Side-chain replacements in a nanobody against a VOC family protein

The target was a VOC family protein from Bacteroidota, possibly a single domain of the full protein. The site lay across several beta strands and their neighboring loops.

Target sequence: MNIPNGHQTVMPYLMLNNASAFISFVQQVFNAELTLERKRNEHQLMHAEVQINNSTIMFCDATEEWKAHTANLFVYVANADETYQKAVNAGAETIMPLSNQDYGRTCGITDPTGNVWWITSIH

Starting nanobody sequence: QLQLQESGPGLVKPSETLSLTCTVSGGSVNTLYYFMSWIRQPPGKGLEWIGHIYFFRDTSYNPSLKNRVTISVDTSKNQFSLKLSSVTAADTAVYYCAREDLYTGEIDSRGQGTLVTVSS

Predicted structure:
Amino acid sequence: MNIPNGHQTVMPYLMLNNASAFISFVQQVFNAELTLERKRNEHQLMHAEVQINNSTIMFCDATEEWKAHTANLFVYVANADETYQKAVNAGAETIMPLSNQDYGRTCGITDPTGNVWWITSIH
Amino acid sequence: QLQLQESGPGLVKPSETLSLTCTVSGGSVNTLYYFMSWIRQPPGKGLEWIGHIYFFRDTSYNPSLKNRVTISVDTSKNQFSLKLSSVTAADTAVYYCAREDLYTGEIDSRGQGTLVTVSS
């Protein structure tokens, strides 16, 4: 099976109200790389992809026919405290404060486009 | 083995709507890996991108034409179509349908083209 380079068997495919804001957020918070950007018009993306480490997220600006839905995403990071601070500085809203759990140091945030990120580092 | 074939009237009166259909064989018109595109070449000029349609019937158009162009798809017939309204003599061109690779942006297949003349 020859799926595209950098893609995985299961990937998020997000319909967003503001794909540009999502790009800015994940670049600032997760050091994401914008790997593909195809515009619908001056203000909207028809298809885009970002890569966080070795994982790809596909997304676009929602349409009236294909409306936006929020996602819950679990992400492993090197340092949850640093990533949390970057998220807050980028406009995220905290839904679960940083704490130590059996599986790692973790928090939950809502990004400016409404997606929830469960940010976890393992120490 | 992908083939694209344009069809439609070769003569359109000024102010009316130019309407073309592209029939796709050897592949699906509805795909995540490609845009289905319309391009044209006016006499003595270079190629001009008109627009394309993507998965979920999402479209993108050349800004200079966007108010007059509609691209649509009929998945049951494996076809996509161009409508260009309010035509003038400047819209006389050879019109091509094409398949555009999502990742490279390159045309990897193109129809033979059909001349559309805008004339009284």

All structures and binding effects described here were computed, and none was observed in an experiment. Residues are numbered sequentially along each chain, without an antibody numbering scheme. Each design made one replacement in the incumbent, the best design up to that point, and was compared with it.

The first design changed Y to S at position 54, in CDR2, and was predicted to bind far more weakly. The tyrosine had rested against target M46 and H47 and formed a hydrogen bond with H47. With serine, the nanobody could not be placed reliably, perhaps because so small a side chain left those strand residues uncovered. The starting design remained the incumbent.

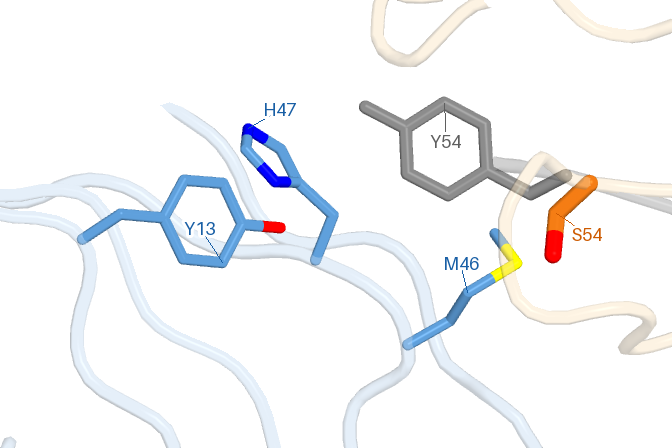
Y to S at binder position 54, with the old side chain in gray, the new one in orange, and target Y13, M46 and H47 in blue. In every panel, a dashed line is a polar contact in that particular model; the discussion ignores those that don't recur across predictions.

Replacing F with H at position 35, in CDR1, made predicted affinity much lower, and F35 stayed. Phenylalanine had lain against target R38 and M46, whereas the histidine design had no dependable binding geometry. A smaller, more polar ring probably made a poor partner for methionine and the hydrocarbon stretch of arginine.

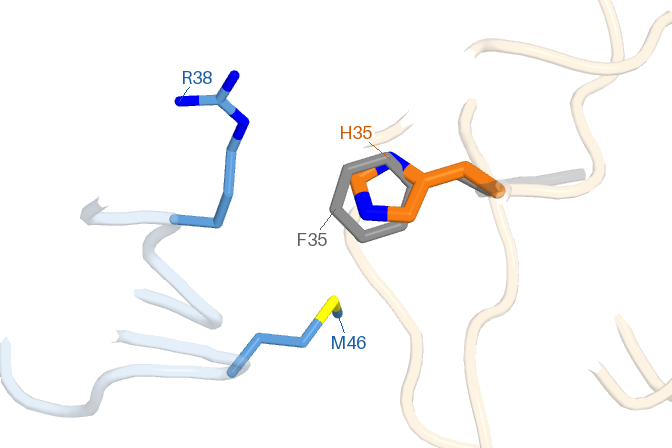
F to H at binder position 35, beside target R38 and M46.

Changing R to Q at position 57, in CDR2, left predicted binding about the same. Arginine had formed a salt bridge with target E65, and glutamine made no lasting contact. The charge pair apparently added little, as often happens when water competes for both partners. The incumbent kept R57.

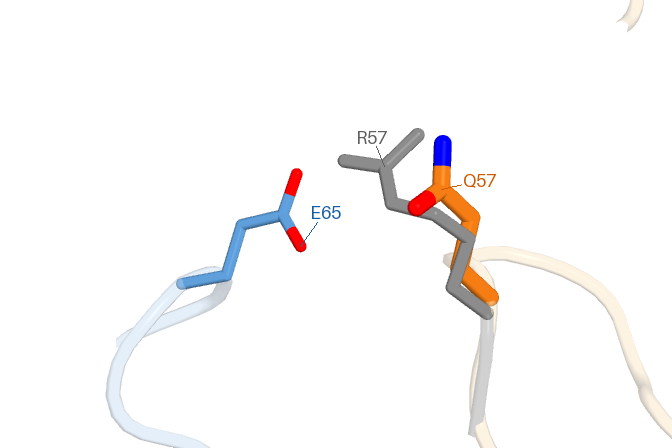
R to Q at binder position 57, with target E65.

The design with F to L at position 56, also in CDR2, was predicted to bind more tightly. Phenylalanine had touched target Y13, M15 and W66. Leucine kept only W66 as a partner but added a backbone hydrogen bond to it, while the binder's neighboring F55 settled against target Y13. The smaller side chain may have let the loop sit more comfortably. This design became the incumbent.

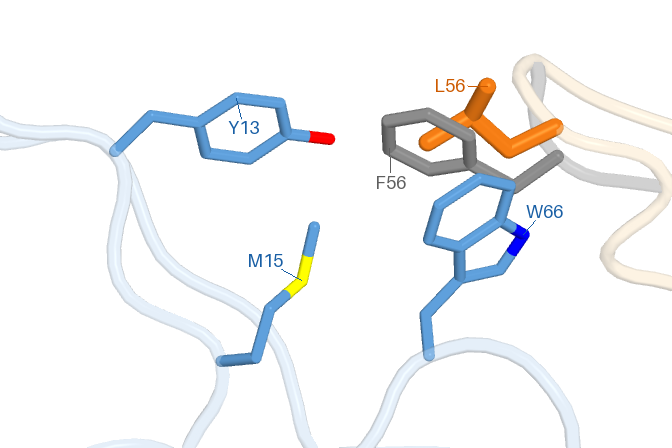
F to L at binder position 56, near target Y13, M15 and W66.

On that background, L to G at position 32, in CDR1, was predicted to impair binding severely and was dropped. Leucine had only grazed target Y13, yet the glycine design yielded no convincing complex. That light contact alone did not explain so large a loss. Glycine may have loosened the loop as well as removing nonpolar surface.

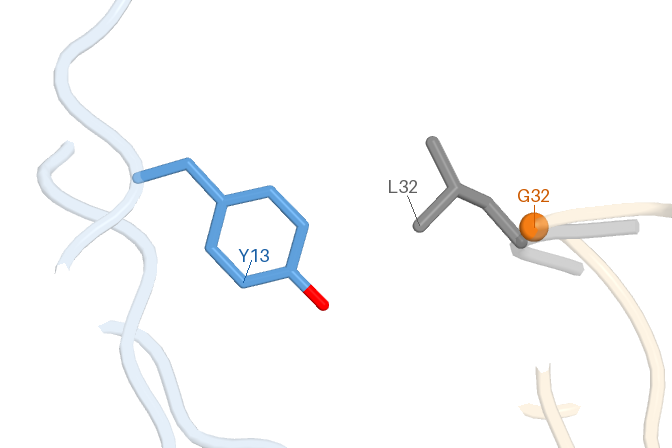
L to G at binder position 32, with target Y13.

With L to F at position 32, predicted binding was stronger. Where leucine had brushed target Y13, the ring lay against Y13, H47 and M58, suggesting that it filled this patch of aromatic and sulfur-containing side chains better. Elsewhere, binder Y54 lost its hydrogen bond to target H47, and binder F55 lost contact with Y13. The new incumbent carried both F32 and L56.

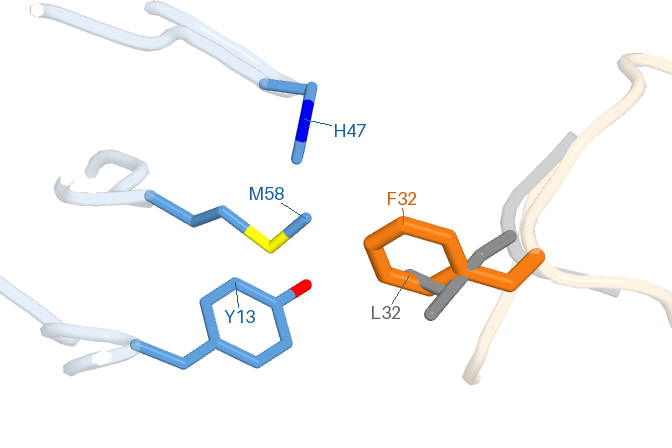
L to F at binder position 32, among target Y13, H47 and M58.

In CDR3, Y to F at position 103 was strongly disfavored by the calculation. Tyrosine had contacted target H7, L36 and E49, with a hydrogen bond to E49 and a backbone hydrogen bond to R38. Without the hydroxyl, no reliable placement emerged. A likely reason was that phenylalanine put a bulky ring beside the E49 carboxylate while offering it no polar partner. Y103 was retained.

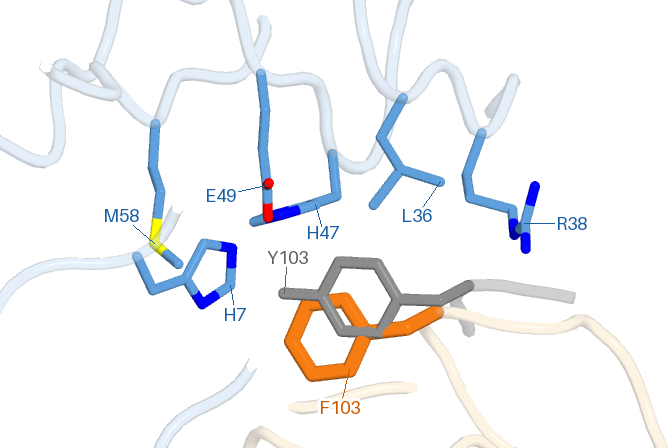
Y to F at binder position 103, with target H7, L36, R38, H47, E49 and M58.

Changing Y to S at position 103 lowered predicted affinity, and the incumbent again stood. Serine only skimmed target L36 and R38, giving up the tyrosine's hydrogen bonds. Binder Y33 picked up contacts with target H7 and H47 and a hydrogen bond to E49. That partial substitute might explain why serine cost less than phenylalanine had.

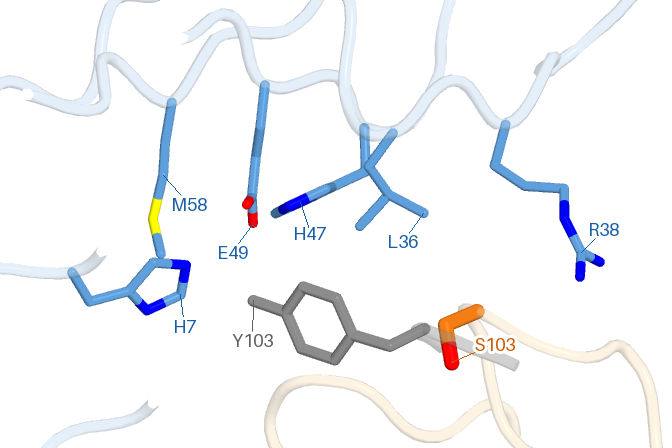
Y to S at binder position 103, with target H7, L36, R38, H47, E49 and M58.

Next door, L to D at position 102 gave much weaker predicted binding and was set aside. Leucine had nestled against target L36 and H47 and made a backbone hydrogen bond to R38. The aspartate design could not be positioned with confidence. Burying a charge against L36 probably cost more than any attraction to R38 could repay.

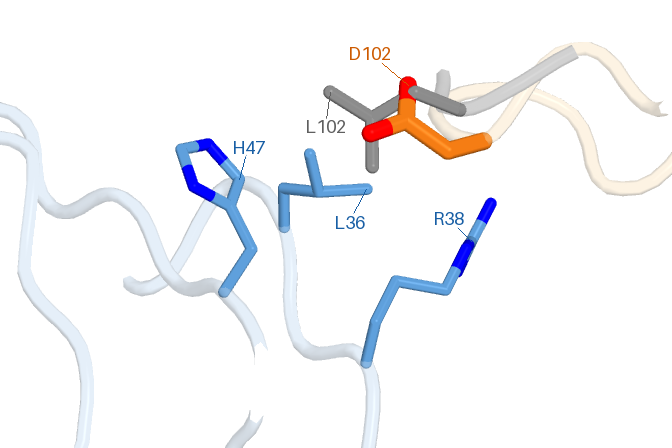
L to D at binder position 102, overlaid on the earlier design's pose, with target L36, R38 and H47.

The design with L to W at position 102 was also predicted to bind far more weakly. No trustworthy arrangement replaced leucine's contacts with target L36, H47 and R38. Tryptophan is largely nonpolar but much bigger, so this spot seemed to select for size and shape as well as hydrophobicity. L102 stayed.

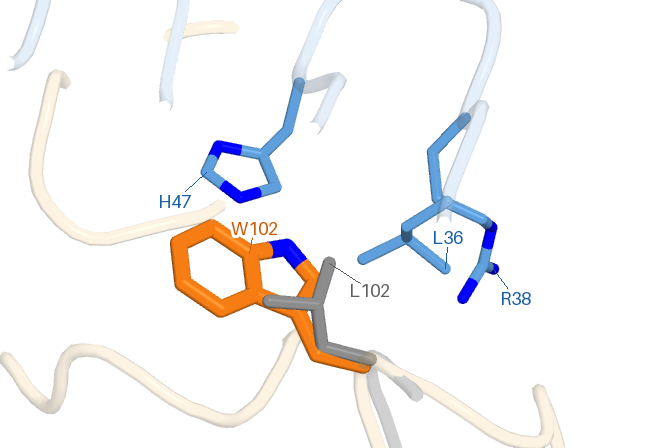
L to W at binder position 102, beside target L36, R38 and H47.

Back in CDR2, D to W at position 58 made predicted affinity far lower. Aspartate had sat against target R40 and M46, forming a salt bridge with R40. Tryptophan kept M46 and reached target M15, C60 and W66, but abandoned R40. The added nonpolar contact apparently could not offset the lost charge pair or the strain of fitting a large ring. The incumbent kept D58.

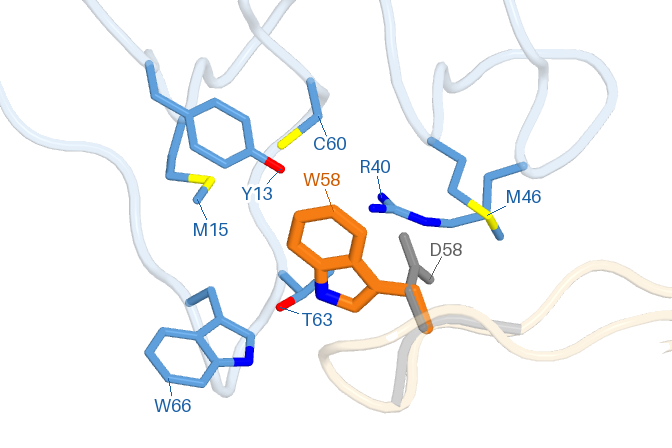
D to W at binder position 58, with target residues including M15, R40, M46, C60 and W66.

With R to K at position 57, predicted affinity was essentially unchanged, and the replacement was not adopted. Lysine preserved the positive charge but held no stable contact with target E65 or anything else on the target. As with glutamine, the salt bridge looked dispensable.

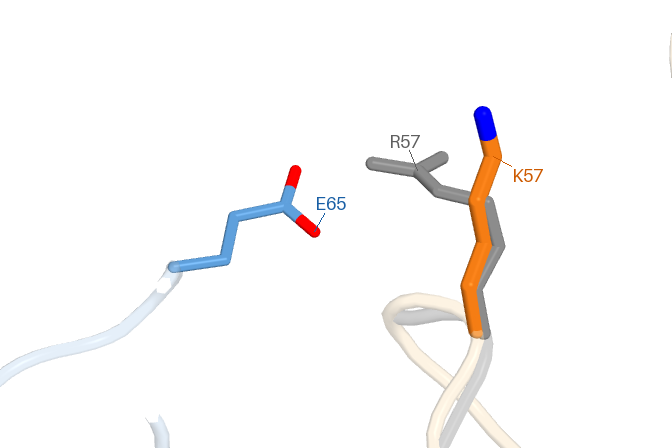
R to K at binder position 57, with target E65.

Changing R to G at position 57 was predicted to impair binding greatly. The bridge to target E65 vanished again, but this time the losses spread: binder F35 parted from target R38, binder H52 from target M46, and binder S60 lost its hydrogen bond to the backbone of target R40. Since glutamine and lysine had been tolerated, glycine's flexibility was the likelier cause, perhaps by reshaping CDR2. R57 remained.

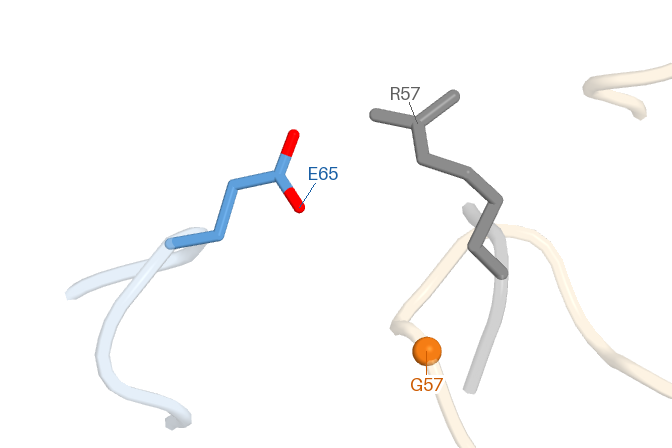
R to G at binder position 57, with target E65.

The replacement of F with L at position 35 was disfavored by the calculation and was not carried forward. Leucine still touched target M46 but no longer R38, which formed a salt bridge with binder E100 instead. Alongside the larger loss with histidine, this suggested that nonpolar character mattered here and that the full phenyl ring best covered both target residues.

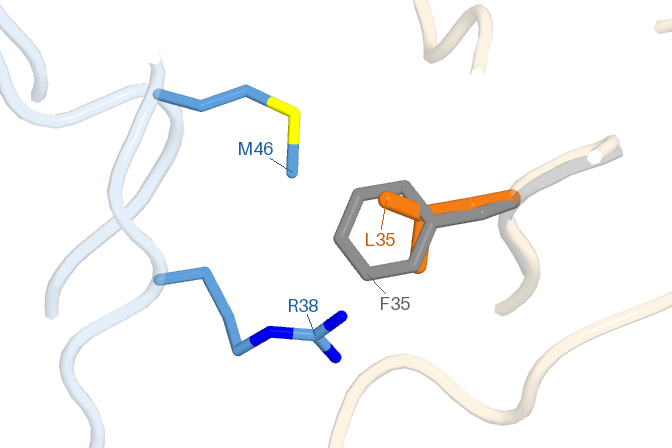
F to L at binder position 35, beside target R38 and M46.

Changing Y to F at position 54 was predicted to improve binding, and the design became the incumbent. The tyrosine had lost its hydrogen bond when binder F32 arrived and now touched only target M46. Phenylalanine contacted both M46 and H47, and binder F55 returned to target Y13. Removing a hydroxyl with no target partner plausibly let the ring settle in, while preserving the bulk that serine had lacked.

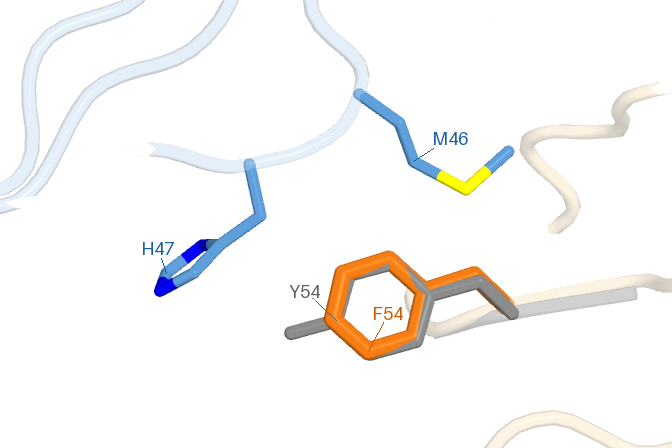
Y to F at binder position 54, beside target M46 and H47.

The best design overall combined L to F at position 32, Y to F at position 54 and F to L at position 56. It was predicted to bind far more tightly than the start, and its interface was modelled with confidence.

Final nanobody sequence: QLQLQESGPGLVKPSETLSLTCTVSGGSVNTFYYFMSWIRQPPGKGLEWIGHIFFLRDTSYNPSLKNRVTISVDTSKNQFSLKLSSVTAADTAVYYCAREDLYTGEIDSRGQGTLVTVSS

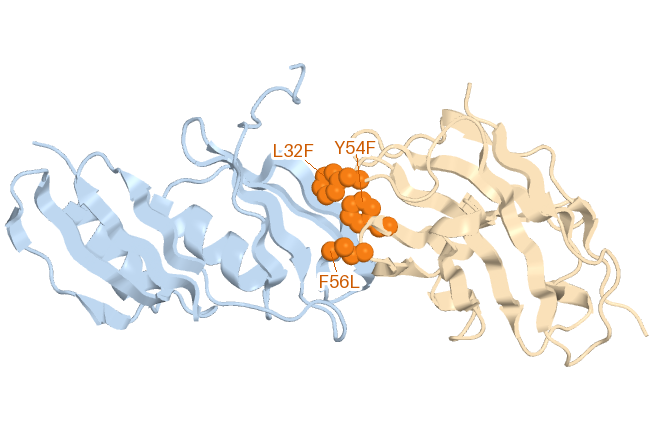
The whole final complex, with the target in pale blue, the binder in pale orange, and side chains that differ from the start as orange spheres.

The predictions favored a binder that covered the target's strands with well-fitted nonpolar side chains. Phenylalanine suited position 32 against target Y13, H47 and M58, position 35 against R38 and M46, and position 54 against M46 and H47. Leucine did better than the larger rings tried at position 56, beside target W66, and position 102, beside L36 and H47. The favored polar anchors were binder Y103, hydrogen bonded to target E49, and binder D58, paired with target R40. Position 57 accepted arginine, lysine or glutamine.

The calculations disfavored glycine at 32 or 57, serine at 54 or 103, histidine or leucine at 35, aspartate at 102, and tryptophan at 58 or 102. They also favored judging each tyrosine by its surroundings, keeping the hydroxyl at 103, where it had a partner on the target, and removing it at 54, where it no longer did.